The surface this binder covers is a stretch of beta strands and neighbouring loops, where nonpolar side chains lie among charged ones. It belongs to threonine dehydratase from Bacillaceae, possibly a single domain of it. The binder is an antibody Fv with a heavy and a light chain.

Target: MYEFELHSVHSTIPCYVINDNESNRYAIRTFDTSGAVFDSTHALLQWVKQEWKAEDFIDKQAFQTMLSELTSSLTESNTNHLL

Starting design: VH: EVQLVESGGGLVQPGGSLRLSCAASGFIVMFDDMNWVRQAPGKGLEWVGEILPRHDDGTTHYAESVKGRFTISRDDSKNSLYLQMNSLKTEDTAVYYCARWVYFKPNRSLPGANESPWGQGTTVTVSS VL: DIVMTQTPLSLSVTPGQPASISCKSSQSLVDSDGKTRLNWVLQKPGQSPQRLIYEASNRDSGVPDRFSGSGSGTDFTLKISRVEAEDVGVYYCMQSLELYTFGQGTKLEIK

Predicted structure:
């Protein structure tokens, strides 16, 4: 799972997150439809933790699930590197 | 701040080719429905075509008047949109705008949402 | 293809007076989700187009309250309750149900 759609309380237009290690694409679209690009899952995750809170989203569990999956993506990458 | 800057317009003979560019800043092109719209001198707006977001496989659609002659593409690394125009006709003479339509569902984009301006346009003249 | 027809094609209004622009589609613009895929776009002199109204009646951010959109199905209206000098330009309706089609445009001028 490397693409996420989240519905914020601030806009009817959803936020998007892309975390694609195969194509090296790490990007988001936030509440005002502006976006940012990152060099890695780590940079993406740090940005999301700093700029987003569960309270920003209609489905708080979807946000927490995304954080968990982004964190697991770092663990899988490290595991593949060690293999 | 969202900005779109079109370039590549010029004078070309019928049957010729031209490639237009649209450089975007303030948003990420691959997340949105990106469009080309044109306006012939003294005429109204005409939709030319679209490219859908990456998460919708970048599917393209075209107005019947340009289908088979025009191709829209996107370069995500340059955050840029392109219009390749082949087999140009005098009827293709127009100012060409790129436009951002914020994407939230396949084929159900909201044109111009969140105060994203269209670009200022680039002029294509097809004349003998 | 969906055909969009605007009336009038030209409109001359005294400042402070209301204006009304009609747009008709060749088929219903109501989508399967119940939303109406009709937009209003303004092109001011020497400027690029900008959207005013989406989903028939929703104003975009920064659009003054004097603009209102109404209608459903195939018949739509844009109203300006009190025309100001900055409102001059060409107004287009645009359907977004099946690809995209603009109306012919309505030029608004000040008397």
């Amino acid at each position: 799972m490397y693409e996420f759609e989240l519905h914020s309380v601030h806009s009817t237009i959803p936020c998007y997150v892309i975390n694609d290690n195969e194509s090296n694409r790490y990007a988001i679209r936030t509440f005002d439809t502006s976006g940012a690009v990152f060099d890695s899952t780590h940079a993406l995750l740090q940005w999301v933790k700093q700029e987003w809170k569960a309270e920003d989203f209609i489905d708080k569990q979807a946000f927490q699930t995304m954080l968990s999956e982004l964190t697991s993506s770092l663990t899988e990458s490290n595991t593949n590197h060690l293999l | 701040e969202v900005q779109l800057v079109e370039s590549g317009g010029g004078l070309v003979q019928p049957g010729g080719s031209l490639r237009l560019s649209c450089a975007a800043s303030g948003f990420i092109v691959m997340f949105d429905d990106m469009n080309w719209v044109r306006q012939a001198p003294g005429k109204g707006l005409e939709w030319v075509g679209e490219i859908l977001p990456r998460h919708d496989d970048g599917t393209t659609h075209y107005a019947e008047s340009v289908k088979g002659r025009f191709t829209i593409s996107r370069d995500d690394s340059k955050n840029s949109l392109y219009l390749q125009m082949n087999s140009l006709k005098t009827e293709d003479t127009a100012v060409y705008y790129c436009a951002r339509w914020v994407y939230f569902k396949p084929n159900r984009s909201l044109p111009g949402a969140n105060e994203s301006p269209w670009g200022q346009g680039t002029t294509v003249t097809v004349s003998s | 293809d969906i055909v969009m027809t605007q009336t009038p094609l030209s409109l001359s209004v005294t400042p402070g007076q209301p204006a009304s622009i009609s747009c008709k589609s060749s088929q219903s613009l109501v989508d399967s989700d119940g939303k109406t895929r009709l937009n209003w776009v303004l092109q001011k002199p020497g400027q690029s187009p900008q959207r005013l109204i989406y989903e028939a009646s929703n104003r975009d951010s920064g659009v003054p309250d004097r603009f209102s959109g109404s209608g459903s199905g195939t018949d739509f209206t844009l109203k300006i309750s009190r025309v100001e000098a900055e409102d001059v330009g060409v107004y287009y309706c645009m359907q977004s149900l099946e690809l995209y089609t603009f109306g012919q445009g309505t030029k608004l001028e000040i008397k």

Numbering runs sequentially along each chain rather than following an antibody scheme. Every structure and effect described here comes from computer prediction, with nothing measured. Each candidate is built on the current lead, initially the starting design, and compared with it.

Heavy G26, in CDR-H1, grazes target S34 and G35, while heavy F31 rests against target Y16, I18, A27, I28 and R29. Would heavy G26A+F31K help or hurt the interaction?

Result: Hurt, by prediction. The candidate cannot be placed reliably on the target. Putting charged lysine on a largely nonpolar patch is a plausible cause, though the two mutations are not tested apart.

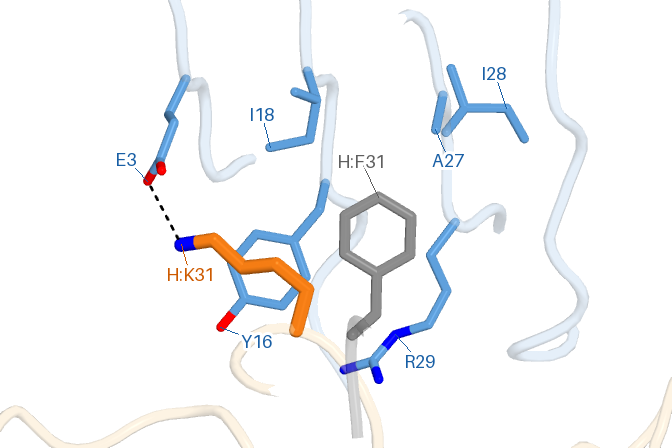
Heavy F31K near target Y16, I18 and R29, with the old side chain gray, the new one orange and target residues blue. Each close-up shows one of several predicted models, with close polar atoms joined by dashes; the text counts only contacts that most of the models share.

Heavy R100, in CDR-H3, hydrogen bonds to the side chain and backbone of target T33, but lies near the like charge of target R29. Is heavy R100Y affinity-enhancing, affinity-reducing or affinity-neutral?

Result: Affinity-reducing, as modelled, and no dependable binding position emerges. The hydrogen bonds may be worth more than any relief from charge repulsion.

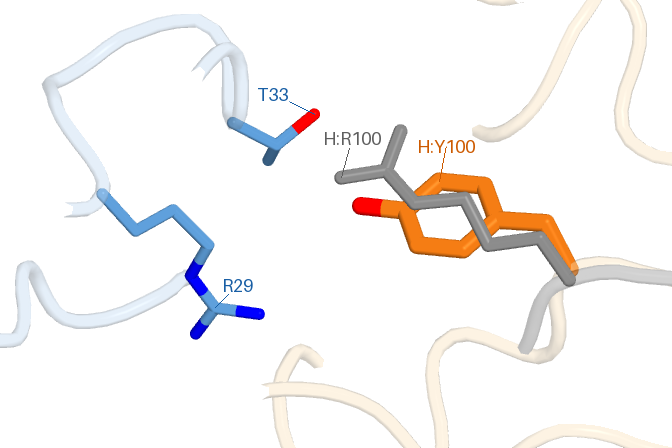
Heavy R100Y laid onto the earlier pose, beside target R29 and T33.

Heavy K105, also in CDR-H3, has no lasting contact with the target. With heavy K105S, would the binder hold on more firmly?

Result: Yes, more firmly in the prediction, and this becomes the current lead. Serine makes no steady contact either, although heavy R54 in CDR-H2 now leans on target I18. The local contacts do not explain the gain.

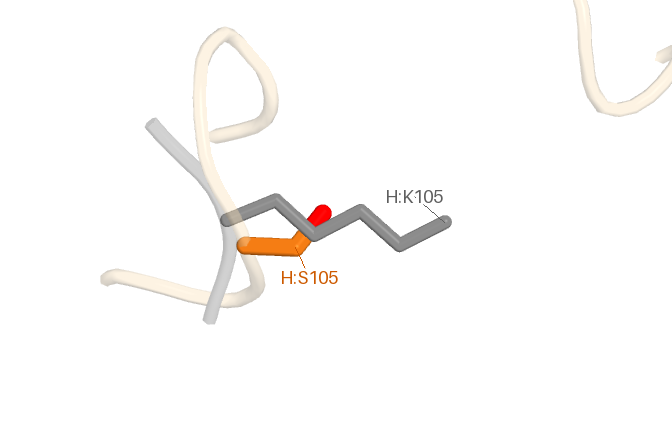
Heavy K105S, with no target residue near enough to be drawn.

Return to the ring of heavy F31, lying across the strands around target Y16 and I18. If I introduce heavy F31T, does binding go down?

Result: Yes, predicted binding drops sharply, and the binder's placement becomes uncertain. Threonine is probably too small and polar to cover this patch.

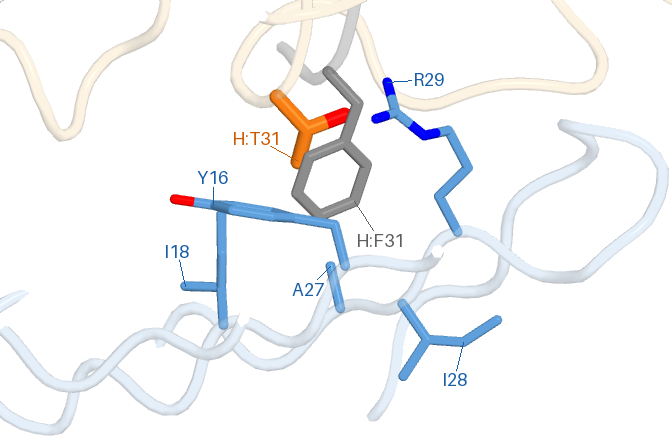
Heavy F31T with target Y16, I18, A27, I28 and R29.

In CDR-H3, heavy Y103 touches target Y16 and has a backbone hydrogen bond with target R29, while heavy E115 has no regular partner on the target. Would heavy Y103N+E115R help or hurt?

Result: Help, by a large computed margin, and both join K105S in the current lead. Heavy N103 makes a backbone hydrogen bond with target T12. Heavy R115 bonds to the backbone of target D32 and lies against target T33. Heavy F31 gains a backbone hydrogen bond with target R29, and heavy F104 gains target S11 and D32, while heavy M30 leaves target I18. CDR-H3 seems to settle better against the target's loops, but neither mutation can be credited alone.

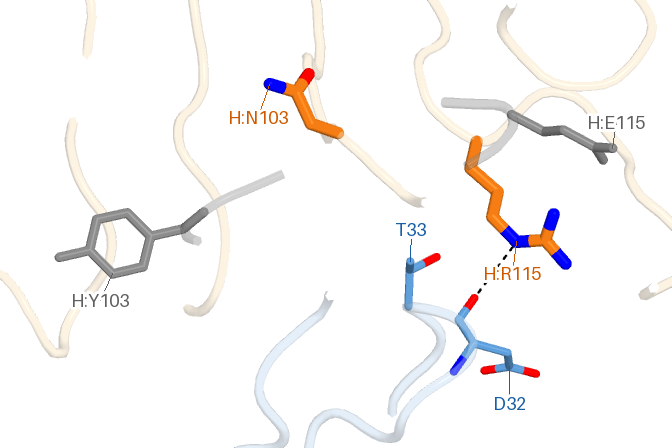
Heavy Y103N+E115R near target D32 and T33, with the old binder laid onto the new pose.

Heavy M30, in CDR-H1, just brushes target A27, while heavy F104, in CDR-H3, nestles among target S11, I13, D32 and T33. How would you categorise heavy M30F+F104E: enhancing, reducing or neutral?

Result: Strongly reducing for predicted affinity. Heavy F30 only skims target I18, R25 and A27, and heavy E104 keeps just target I13. Heavy I28 loses target V37, heavy R54 loses target I18, and heavy S105 loses a backbone bond it had acquired with target T12. Either mutation could contribute.

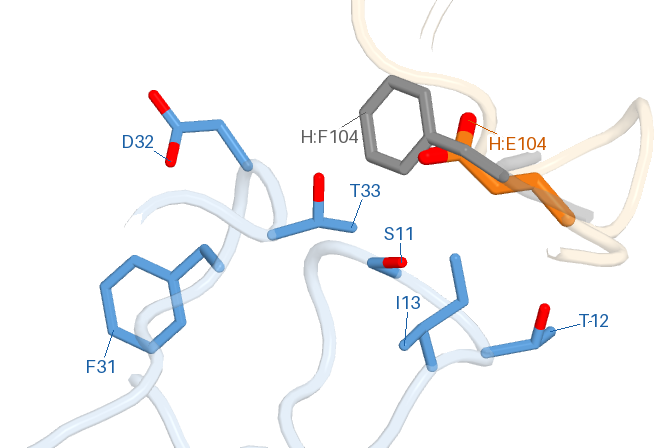
Heavy F104E among target S11, I13, D32 and T33.

Heavy F31 covers the strand patch and bonds through its backbone to target R29, and heavy R100 bonds to target T33. Had the binder carried heavy F31N+R100N, would its grip be firmer?

Result: No, the modelled grip is far weaker, with no trustworthy pose. Asparagine likely supplies neither the ring's nonpolar surface nor arginine's reach, though the loss cannot be divided between them.

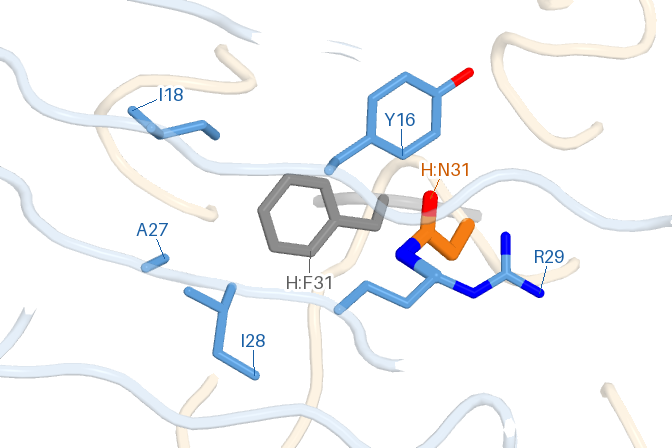
Heavy F31N facing target Y16, I18, A27, I28 and R29.

So if I introduce heavy F104E alone, replacing the ring among target S11, I13, D32 and T33, does binding go down?

Result: Yes, computed binding falls steeply even without M30F. Glutamate again retains only target I13. Hydrogen bonds from heavy S105 to target T12, and from heavy N107 to target V9 and H10, disappear. The ring probably steadies this stretch of CDR-H3, and target D32 may repel a negative charge.

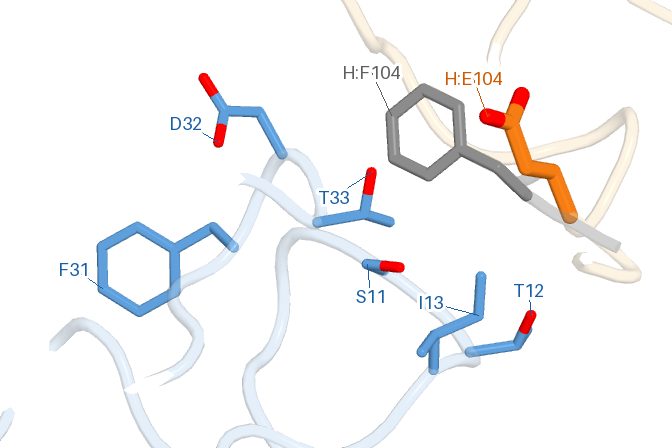
Heavy F104E on its own, with target S11, T12, I13, D32 and T33.

In the current lead, heavy R100 still bonds to target T33 and sits near target R29. With its loop now altered, where does heavy R100Y belong: enhancing, reducing or neutral?

Result: Reducing, and the predicted loss is large. No convincing arrangement is found. A rigid tyrosine presumably cannot reproduce the hydrogen bonds of a long, flexible arginine.

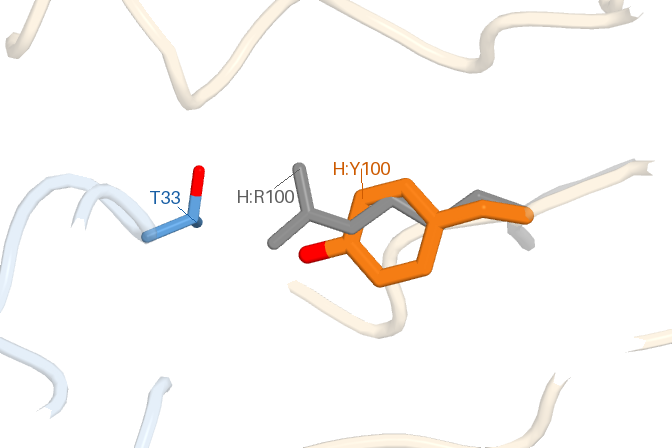
Heavy R100Y beside target T33, overlaid on the earlier pose.

Heavy F31L puts a nonpolar side chain in place of the ring that meets target Y16, I18, A27, I28 and R29. Would that help or hurt?

Result: It is predicted to hurt a great deal. Leucine keeps the backbone hydrogen bond and most of the packing, but misses target A27. Heavy R100 also ceases to lie near target R29. Such modest changes hardly explain so large a loss, which suggests that the ring's size and flatness matter.

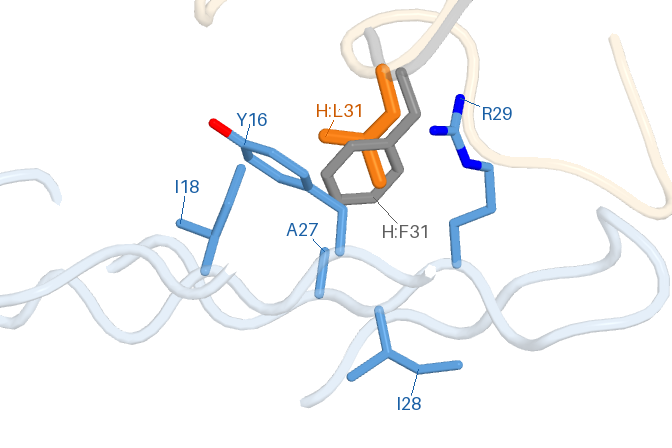
Heavy F31L alongside target Y16, I18, A27, I28 and R29.

Heavy G26 sits at the rim, in faint contact with target S34. Would a binder with heavy G26L hold on more firmly?

Result: No, less firmly, as computed. Leucine merely grazes target S34 and G35. Glycine may allow a backbone shape that suits CDR-H1, but the contacts offer no clear reason.

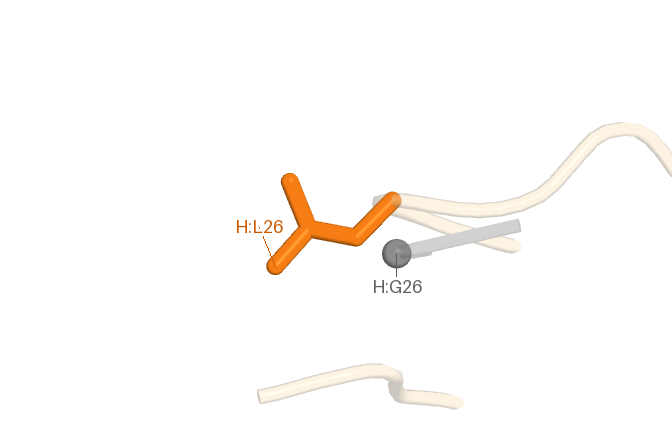
Heavy G26L, with no target residue within drawing distance.

Heavy I28, in CDR-H1, lies on target G35, A36 and V37. Heavy N107, in CDR-H3, touches target H10 and bonds to the backbones of target V9 and H10. If I introduce heavy I28L+N107I, does binding go down?

Result: No, predicted binding goes up, and both enter the current lead. Heavy L28 keeps the same partners. Heavy I107 gives up the hydrogen bond to target V9, keeps the backbone pairing with target H10, and presses against target V9, H10 and S11. Heavy R108 gains packing and a backbone bond with target H10, and heavy M30 settles onto target A27. Broader coverage of the target loop may explain the gain, but neither mutation is isolated.

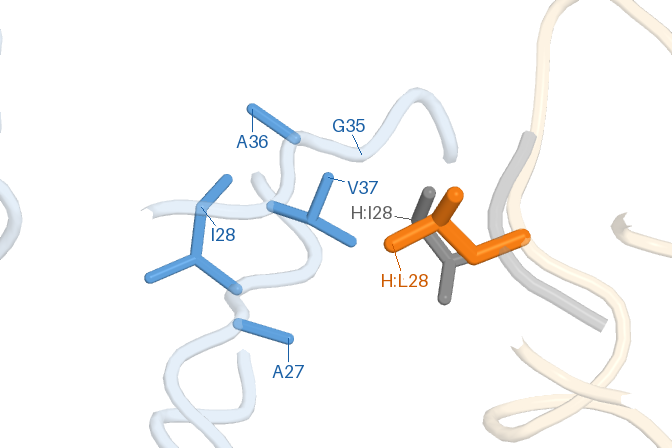
Heavy I28L with target G35, A36 and V37.

Heavy S105 now rests on target T12 and hydrogen bonds to it through its backbone, while heavy R100 holds target T33. Would heavy R100T+S105L help or hurt?

Result: Hurt, severely in the prediction. Heavy L105 preserves serine's contacts, but heavy T100 has no persistent partner. Heavy R115 stops resting on target T33, and heavy R108 loses its backbone bond with target H10. Removing arginine is the likelier cause, though the pair cannot prove it.

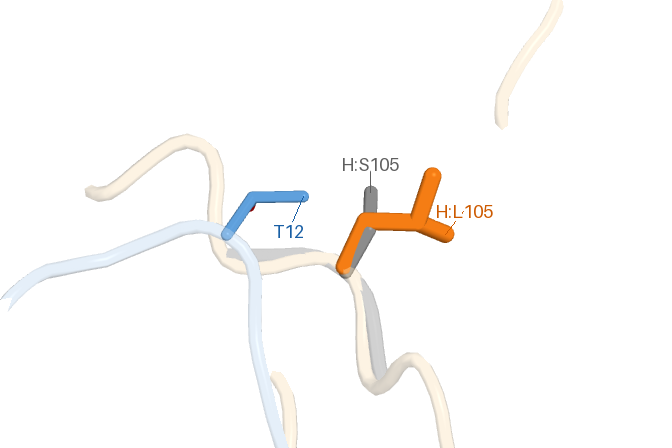
Heavy S105L next to target T12.

Heavy H55, in CDR-H2, both lies against target Y16 and hydrogen bonds to it. Would you class heavy H55V as affinity-enhancing, affinity-reducing or affinity-neutral?

Result: Greatly affinity-reducing, as modelled, with the pose left unresolved. Valine has neither a ring nor a polar group, so it probably sacrifices both interactions.

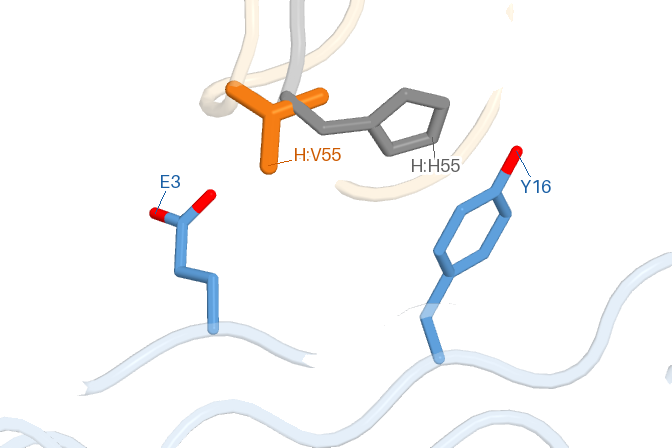
Heavy H55V placed on the earlier pose, near target E3 and Y16.

Heavy F31 still spans target Y16, I18, A27, I28 and R29. Had we heavy F31V instead, would the binder hold more firmly?

Result: No, it is expected to hold far less firmly, and it cannot be positioned with confidence. Valine is nonpolar but probably too short to span the patch, consistent with the leucine result.

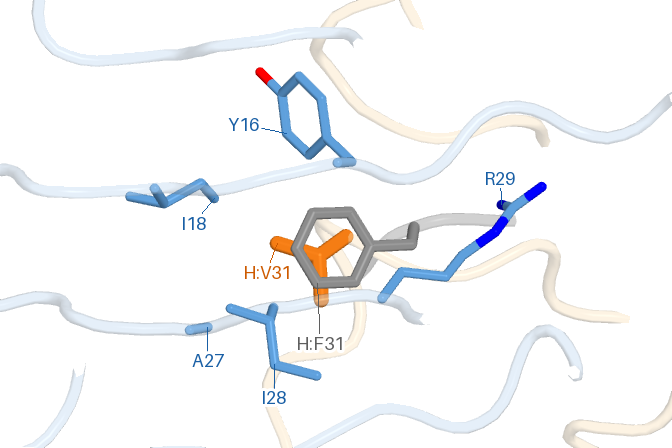
Heavy F31V opposite target Y16, I18, A27, I28 and R29.

The best design overall carries heavy I28L+Y103N+K105S+N107I+E115R, with the light chain unchanged. Its interface is confidently modelled, and its predicted binding is far better than at the start.

Final design: VH: EVQLVESGGGLVQPGGSLRLSCAASGFLVMFDDMNWVRQAPGKGLEWVGEILPRHDDGTTHYAESVKGRFTISRDDSKNSLYLQMNSLKTEDTAVYYCARWVNFSPIRSLPGANRSPWGQGTTVTVSS VL: DIVMTQTPLSLSVTPGQPASISCKSSQSLVDSDGKTRLNWVLQKPGQSPQRLIYEASNRDSGVPDRFSGSGSGTDFTLKISRVEAEDVGVYYCMQSLELYTFGQGTKLEIK

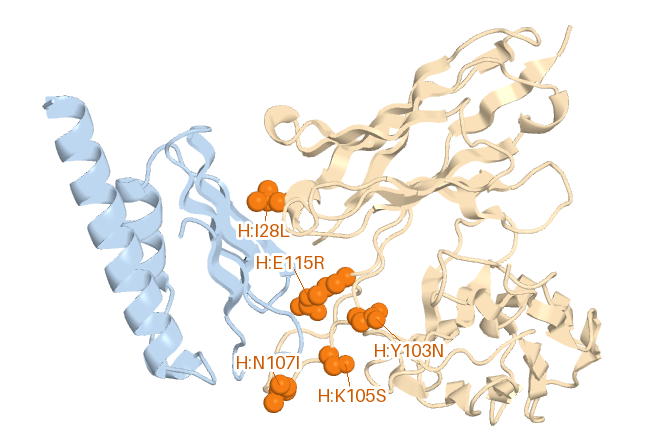
The whole final complex, with the target pale blue, the binder pale orange and side chains that differ from the start as orange spheres.

What, then, does this target want? The predictions favor an interface carried by the heavy chain. They favor phenylalanine at heavy 31 over the strand patch, phenylalanine at heavy 104 between the target's loops, histidine at heavy 55 against target Y16, and arginine at heavy 100 reaching target T33. Salt bridges link heavy D32 to target R29, heavy R54 to target E3 and D20, and heavy framework D76 to target R25, though no mutation tests them.

Around that core, they favor serine over lysine at heavy 105, heavy N103 together with R115 for hydrogen bonds to the loops, and heavy L28 together with I107 for nonpolar packing. They argue against smaller or charged replacements for heavy F31, even nonpolar leucine or valine, and against glutamate at heavy 104, leucine at heavy 26, or giving up the hydrogen-bonding side chains of heavy H55 and R100.